User: The target is the chaperone modulatory protein CbpM from Gammaproteobacteria.

Target sequence: MEFCAICDSELEEIQELIEQGILVPENCTAQQTLWCFTINDIERCKRAKRLHRDLDLNWVAVALILELKDEVQQLQSQLSRVLK

Starting minibinder sequence: SHILTILLTKKGDKIFETITTEDENGNETTTEIEFDANISKEELKLAMDAAIAAFLKAFPDGTVRILVPKQ

The predicted pose of the binder on its target:
């Protein structure tokens, strides 16, 4: 069984994360046999797996939590720029 | 801006890490690192992380792309 170095995941798990919108591959190559991910996708995958494993959450709940964390981080960034 | 592209492929008893760097002018340099297929996930992850860290140290605003086979 081949593992993916992106997030220490099996192929089926990567497919599930894409289906749930947790990972969104880019079109950075003409080869249709490859997904293209960024460093942020690696960190998001690791975070998603931790939530799924440690909190016993299904992928739908994980996706929602990650969206909320994105929102918090965006607001914190905006606040930091204002308070300087 | 510089681009780092990493691809892991498995061919028989070997795993290959293909590392491509592209400079701002589009000049590409490709390096391939061979591992035994029995290498642990941890060692592969360390090798990939080391390449990424070295690239971003040299080019802090560079772009890193990771290619994942769908097979």
């Amino acid at each position: 069984m081949e593992f993916c170095a992106i997030c220490d995941s099996e192929l089926e798990e990567i497919q599930e994360l894409i289906e749930q919108g947790i990972l969104v591959p880019e079109n950075c190559t003409a080869q249709q046999t490859l997904w293209c991910f960024t460093i942020n996708d690696i960190e998001r995958c690791k975070r998603a797996k931790r939530l799924h494993r440690d909190l016993d959450l299904n992928w739908v709940a994980v996706a929602l939590i990650l969206e909320l964390k994105d929102e918090v981080q965006q607001l914190q960034s905006q606040l930091s720029r204002v308070l300087k | 801006s510089h681009i780092l592209t990493i691809l892991l492929t498995k061919k028989g008893d070997k795993i290959f890490e293909t590392i491509t760097t592209e400079d701002e002018n589009g000049n590409e340099t490709t390096t391939e690192i061979e591992f035994d297929a029995n290498i642990s996930k941890e060692e592969l992850k360390l090798a990939m992380d080391a390449a990424i860290a070295a690239f971003l140290k040299a080019f802090p605003d560079g772009t890193v792309r990771i290619l994942v086979p769908k097979q």

Reply: The structures and binding effects described here, however plausible, are computed predictions and not measurements.

User: What happens if the binder takes lysine 41 to glutamate, valine 64 to serine and leucine 67 to threonine?

Reply: Predicted binding is greatly reduced, and the starting design remains the incumbent. Originally, Lys41 in the binder's helix forms a salt bridge with target Asp8. On the fourth strand, Val64 meets target Ile39, and Leu67 lies against target Leu34 and Cys36. The mutant cannot be placed reliably, so charge reversal and lost hydrophobic contact are only plausible causes.

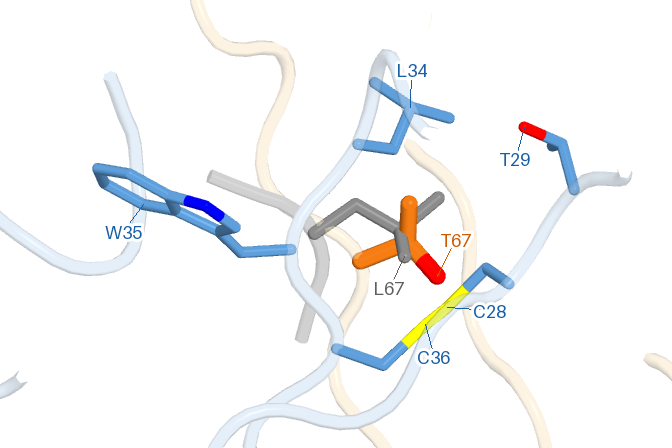
Binder leucine 67 to threonine near target Leu34 and Cys36, with the old side chain gray, the new one orange and target residues blue. Here and below, any dashes link polar atoms that lie close in one sampled model; only those that persist from model to model count as bonds in the text.

User: What about lysine 41 to leucine, leucine 67 to methionine and valine 68 to tryptophan?

Reply: These are predicted to destabilize the complex severely, leaving no dependable bound arrangement. Binder Val68 normally nestles among target Cys4, Ile6, Trp35 and Phe37, with a backbone hydrogen bond to Trp35. Tryptophan may be too bulky there, while leucine at 41 cannot form a salt bridge.

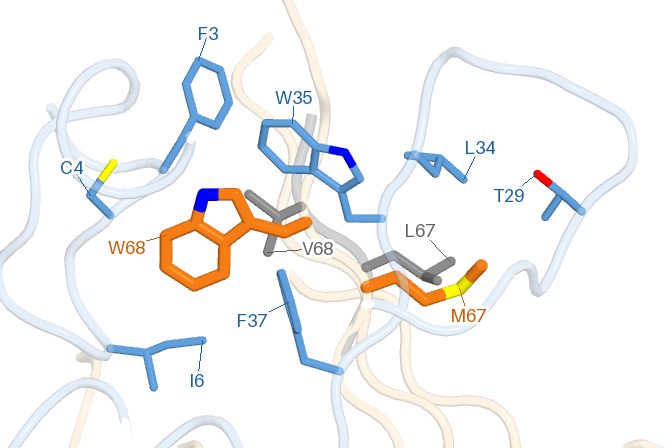
Binder valine 68 to tryptophan and leucine 67 to methionine, with target Leu34, Trp35 and Phe37.

User: And methionine 48 to glutamine, leucine 67 to alanine and lysine 70 to leucine?

Reply: Predicted binding is reduced. Binder Ala67 only grazes the target, giving up leucine's fit against Leu34 and Cys36. In the binder's tail, Leu70 keeps the backbone hydrogen bond to target Thr33 but loses lysine's bond to the target Gln32 backbone. Helix position 48 shifts from target Ala5 to Ile6. The losses at 67 and 70 seem the likelier causes.

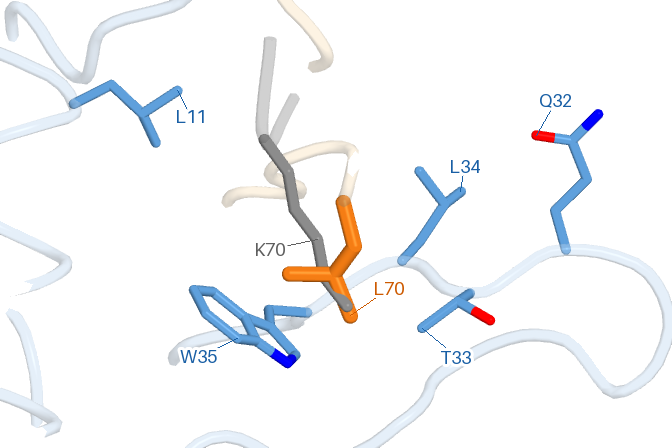
Binder lysine 70 to leucine, with target Gln32, Thr33 and Trp35.

User: How do isoleucine 66 to alanine, leucine 67 to valine and lysine 70 to tyrosine fare?

Reply: They are predicted to diminish binding sharply. In the incumbent, Ile66 pairs its backbone with target Phe37 and rests its side chain on target Ile42. Shrinking both 66 and 67 probably strips hydrophobic support from the paired strands, but the mutant's placement is too uncertain to show this or what tyrosine does.

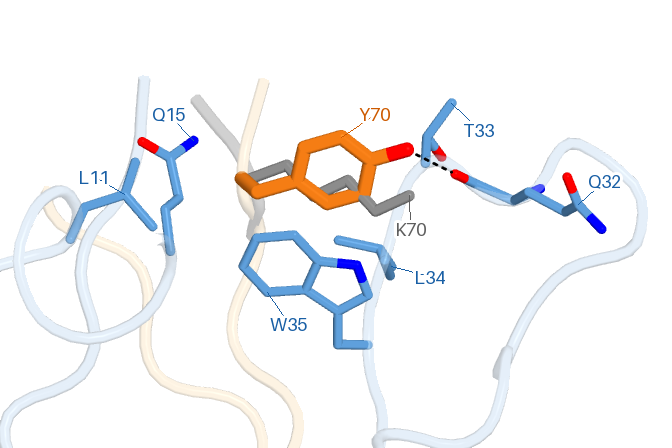
Binder lysine 70 to tyrosine, with target Leu11, Gln32 and Trp35.

User: What follows from leucine 7 to glutamine with leucine 67 to glutamine?

Reply: Predicted binding is much reduced, and no trustworthy complex emerges. Leu7, on the binder's first strand, only brushes target Leu34, which binder Leu67 contacts more fully. Polar amides are presumably poor partners for that greasy side chain.

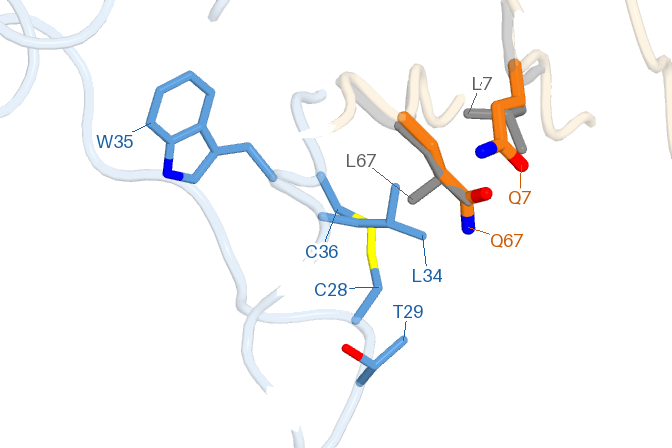
Binder leucine 67 to glutamine and leucine 7 to glutamine, with target Leu34 and Cys36.

User: What about leucine 8 to methionine and methionine 48 to glycine?

Reply: Predicted binding is improved, and this mutant becomes the incumbent. Previously, binder Met48 leans on target Ala5 and binder Leu8 skims it. Neither replacement holds a consistent contact with the target, so the contacts do not explain the gain.

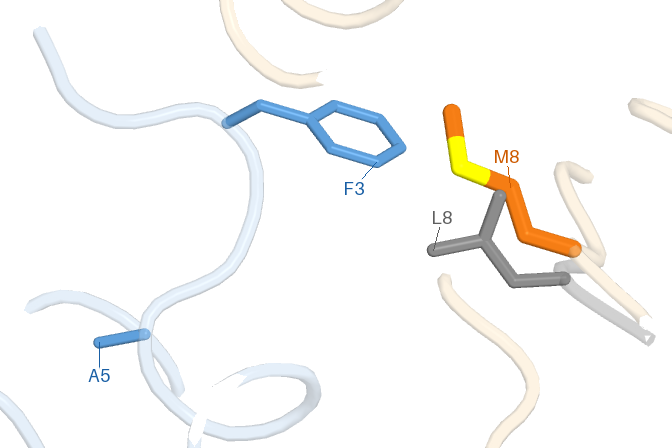
Binder leucine 8 to methionine, with target Phe3 and Ala5.

User: On that background, what do leucine 44 to valine, valine 64 to isoleucine and arginine 65 to methionine do?

Reply: They are predicted to destabilize the complex. Although larger than valine, binder Ile64 makes only glancing contact with target Ile39. Met65 keeps arginine's contact with target Cys36 but loses Cys28. Helix position 44 has no lasting contact either way, so a looser fit along the strand may be responsible.

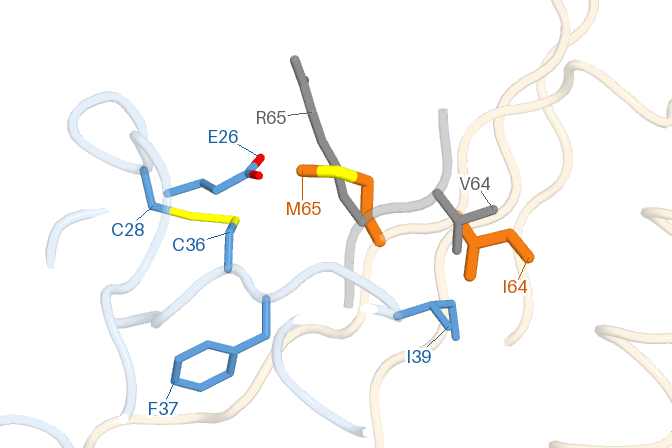
Binder arginine 65 to methionine and valine 64 to isoleucine, with target Cys28, Cys36 and Ile39.

User: And leucine 7 to phenylalanine, glycine 48 to alanine and leucine 56 to phenylalanine?

Reply: This mutant is predicted to diminish binding. Yet each new side chain finds a hydrophobic partner: Phe7 meets target Leu34, while Ala48 and Phe56 in the helix reach target Ile6 and Ile39, respectively. These contacts leave the decline unexplained, and show that touching more of the target need not help.

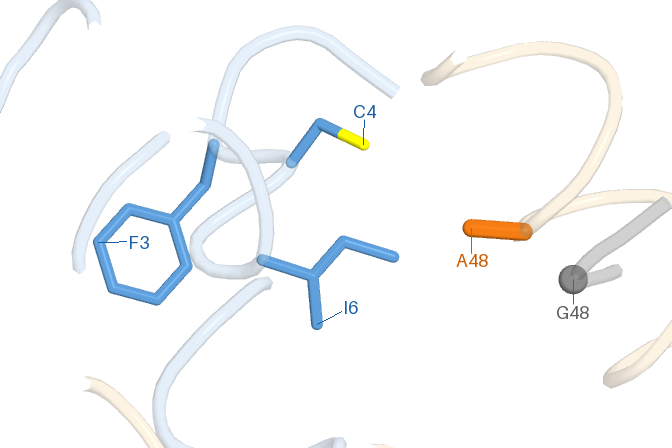
Binder glycine 48 to alanine, with target Phe3, Cys4 and Ile6.

User: How about methionine 8 to valine, lysine 45 to arginine and valine 64 to leucine?

Reply: Predicted binding is reduced. In the binder's helix, Lys45 lightly touches target Asp8, whereas Arg45 lies against target Ala5 and Ile6. Val8 picks up target Glu2, and Leu64 retains target Ile39. A charged group may suit the nonpolar Ala5 and Ile6 poorly, but arginine's effect is not isolated.

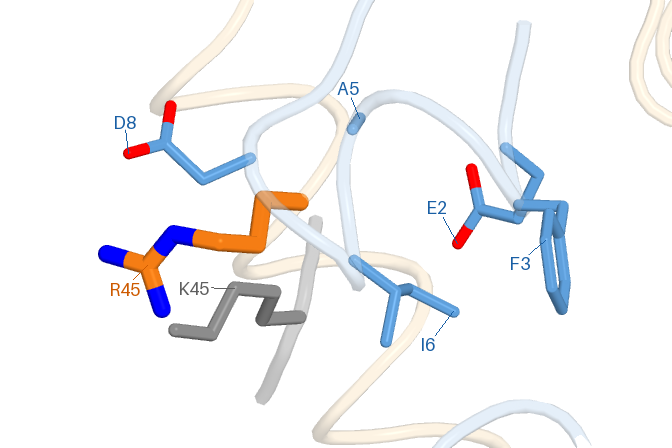
Binder lysine 45 to arginine, with target Ala5, Ile6 and Asp8.

User: What comes of arginine 65 to tryptophan and isoleucine 66 to methionine?

Reply: The pair is predicted to destabilize the complex. Binder Trp65 keeps target Cys28 and Cys36 and spreads onto Glu26, Phe37 and Thr38. Met66 preserves the backbone pairing and adds target Phe3 and Thr38. No lost contact accounts for the result, though removing a positive charge near target Glu26, or a strand-favoring isoleucine, could matter.

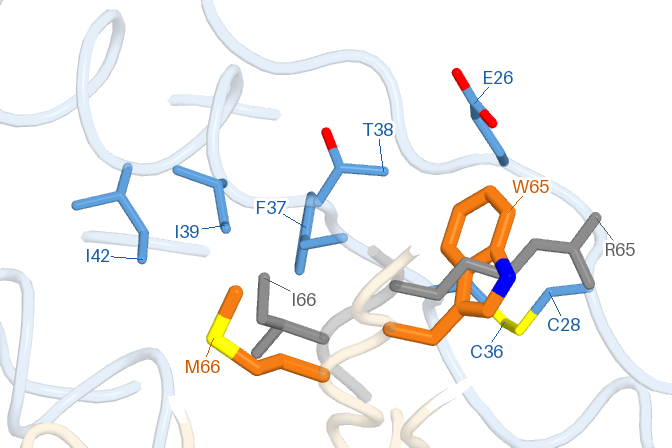
Binder isoleucine 66 to methionine and arginine 65 to tryptophan, with target Glu26, Phe37 and Ile42.

User: And lysine 45 to arginine, isoleucine 52 to leucine and isoleucine 66 to asparagine?

Reply: Together they are predicted to diminish binding. Binder Asn66 hydrogen-bonds to the backbone of target Phe37 but gives up target Ile42, suggesting that a polar group is a poor trade for hydrophobic contact here. Arg45 again meets target Ala5 and Ile6, and helix position 52 stays on target Ile39.

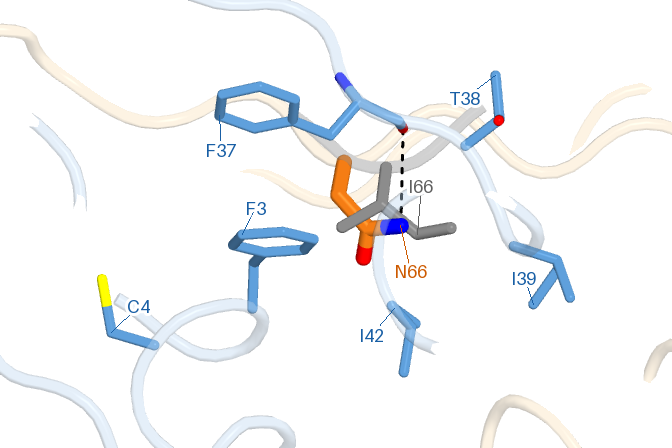
Binder isoleucine 66 to asparagine, with target Phe3, Phe37 and Ile42.

User: How do isoleucine 6 to leucine, phenylalanine 16 to valine and threonine 63 to glutamate fare?

Reply: They are predicted to boost binding, and all three pass into the new incumbent. Leu6 and Met8 on the binder's first strand now reach target Glu2, while Val16 and Glu63 make no persistent target contact. A closer fit to the target's N-terminus may help, even though binder Glu17 approaches the like-charged Glu2. No single substitution can be credited.

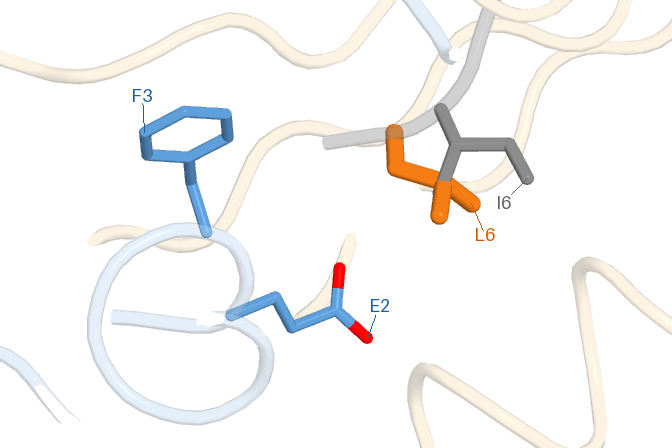
Binder isoleucine 6 to leucine, with target Glu2 and Phe3.

User: What about valine 68 to isoleucine and proline 69 to aspartate?

Reply: Predicted binding is reduced. Binder Ile68 keeps valine's contacts with target Phe3, Trp35 and Phe37. Asp69 loses proline's contact with target Met1 and sets a charge beside target Leu34, from which binder Leu67 and Lys70 disengage. Disturbance around Leu34 is a reasonable explanation.

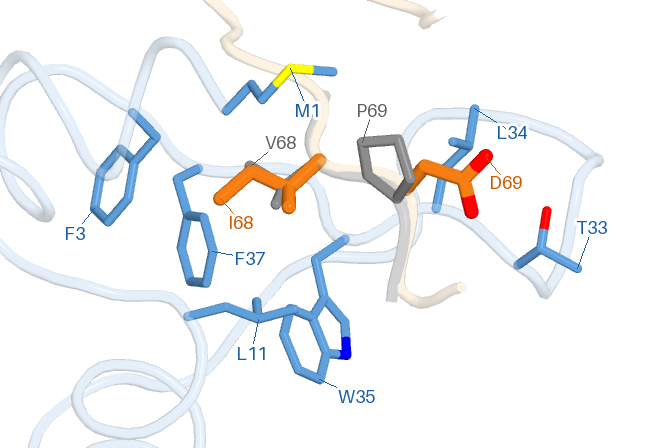
Binder valine 68 to isoleucine and proline 69 to aspartate, with target Met1, Leu34 and Trp35.

User: What happens with lysine 10 to arginine, alanine 37 to lysine and lysine 41 to arginine?

Reply: This mutant is predicted to stabilize the complex and takes over as incumbent. Binder Lys41 by now forms its salt bridge with target Glu10; Arg41 keeps that bridge and exchanges lysine's other contacts for target Phe3. Arg10 gains target Met1, while loop residue Lys37 has no settled partner. Binder Ile15, Leu44 and Ile66 also gain target Met1, Phe3 and Ile6, respectively. Better coverage of this hydrophobic stretch may underlie the joint gain.

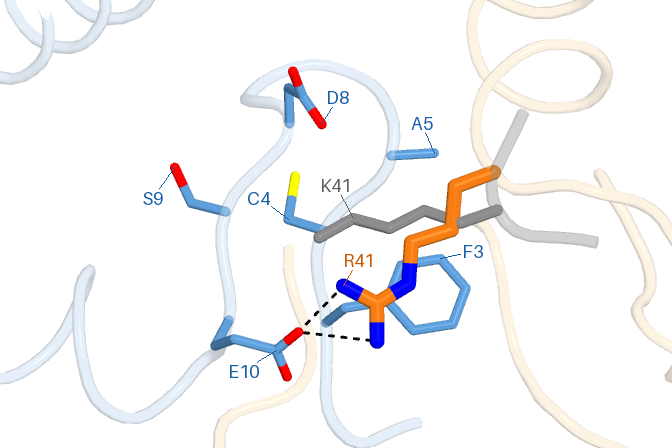
Binder lysine 41 to arginine, with target Phe3, Asp8 and Glu10.

User: And arginine 65 to methionine with leucine 67 to isoleucine?

Reply: Predicted binding is sharply reduced. Binder Met65 again loses target Cys28, and Ile67 keeps target Leu34 but loses Thr29 and Cys36. Farther away, contacts with target Met1 and Phe3 fall away. Isoleucine is as hydrophobic as leucine but branches nearer the backbone, so shape may matter at 67, although Met65 could share the blame.

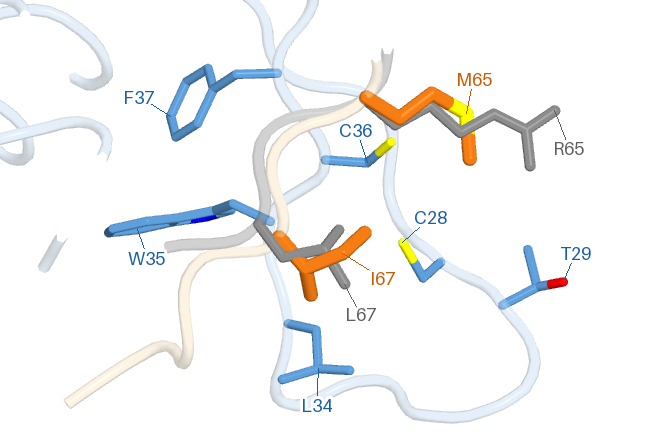
Binder leucine 67 to isoleucine and arginine 65 to methionine, with target Cys28, Thr29, Leu34 and Cys36.

User: What do leucine 44 to valine, leucine 67 to valine and glutamine 71 to histidine do?

Reply: They are predicted to destabilize the complex greatly. Binder Val67 touches target Cys28 and Leu34 but misses Thr29 and Cys36. Val44 moves onto target Met1, Glu2 and Ala5, and both it and Arg41 leave target Phe3. Terminal His71 loses only a faint contact with target Leu11, so the shortened leucines are the stronger suspects.

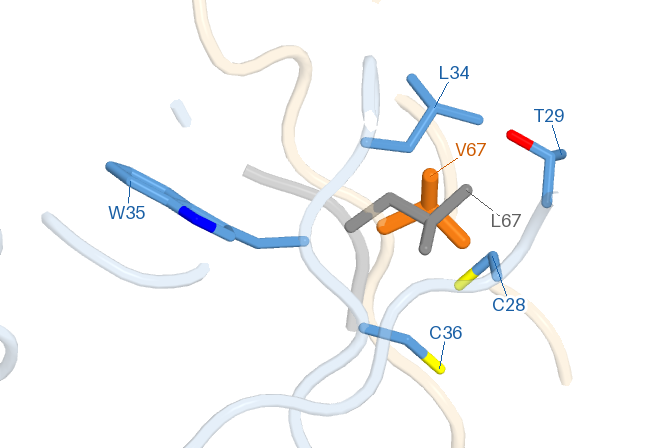
Binder leucine 67 to valine, with target Cys28, Leu34 and Cys36.

User: How about isoleucine 15 to leucine, lysine 45 to leucine and leucine 67 to valine?

Reply: Predicted binding is heavily reduced, with no credible docked structure to inspect. In the incumbent, second-strand Ile15 meets target Met1, and Lys45 meets target Ala5 and Asp8. Removing the positive charge near Asp8 may compound the shortening of Leu67.

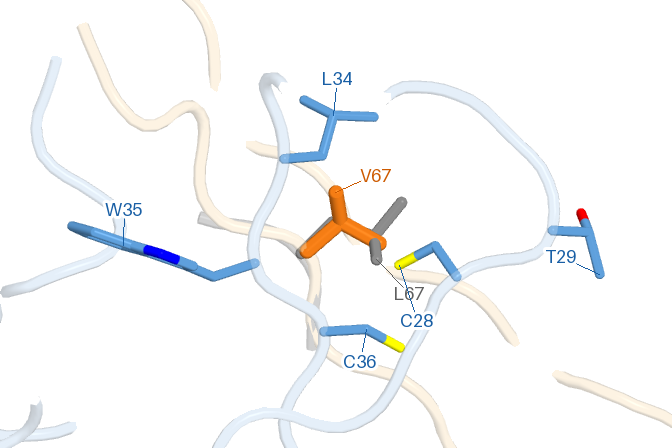
Binder leucine 67 to valine, with target Thr29, Leu34 and Cys36.

User: And threonine 9 to phenylalanine, arginine 41 to asparagine and proline 69 to threonine?

Reply: These substitutions are predicted to diminish binding steeply. Binder Asn41 still touches target Phe3 but, being neutral, loses the salt bridge to Glu10. Thr69 only skims target Leu34, and Phe9 finds no stable partner. Binder Ile15, Leu44 and Ile66 also release target Met1, Phe3 and Ile6, suggesting a wider loosening.

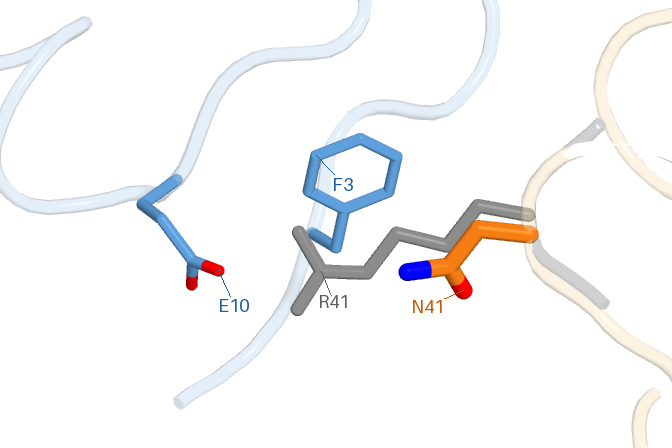
Binder arginine 41 to asparagine, with target Phe3 and Glu10.

User: Which design is best overall?

Reply: It is the incumbent, whose predicted binding is greatly improved over the start and whose interface is modelled with confidence. It carries isoleucine 6 to leucine, leucine 8 to methionine, lysine 10 to arginine, phenylalanine 16 to valine, alanine 37 to lysine, lysine 41 to arginine, methionine 48 to glycine and threonine 63 to glutamate.

Final sequence: SHILTLLMTRKGDKIVETITTEDENGNETTTEIEFDKNISREELKLAGDAAIAAFLKAFPDGEVRILVPKQ

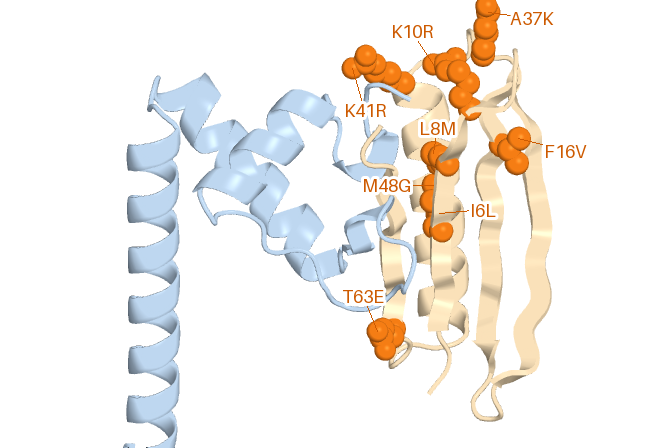
The whole final complex, with the target pale blue, the binder pale orange and side chains that differ from the start as orange spheres.

User: What does this target want from a binder?

Reply: The predictions favor a strand and tail that pair with the target's backbone, joining binder Ile66, Val68 and Lys70 to target Phe37, Trp35 and Thr33. They favor moderately sized hydrophobic residues at Val64, Ile66, Leu67, Val68 and Pro69, with long, basic Arg65 and Lys70 reaching target Cys28 and Gln32. Every mutant replacing Leu67, which covers target Thr29, Leu34 and Cys36, has reduced predicted binding, although none changes it alone.

The predictions also favor covering the target's N-terminal stretch: binder Arg10 and Ile15 on Met1, Leu44 on Phe3, Lys45 beside Ala5 and Asp8, and a long, positive side chain at 41 bridging to Glu10. They disfavor combinations that remove that charge, shrink the strand's hydrophobic residues or make them polar, or add bulky aromatics, even where those create new contacts.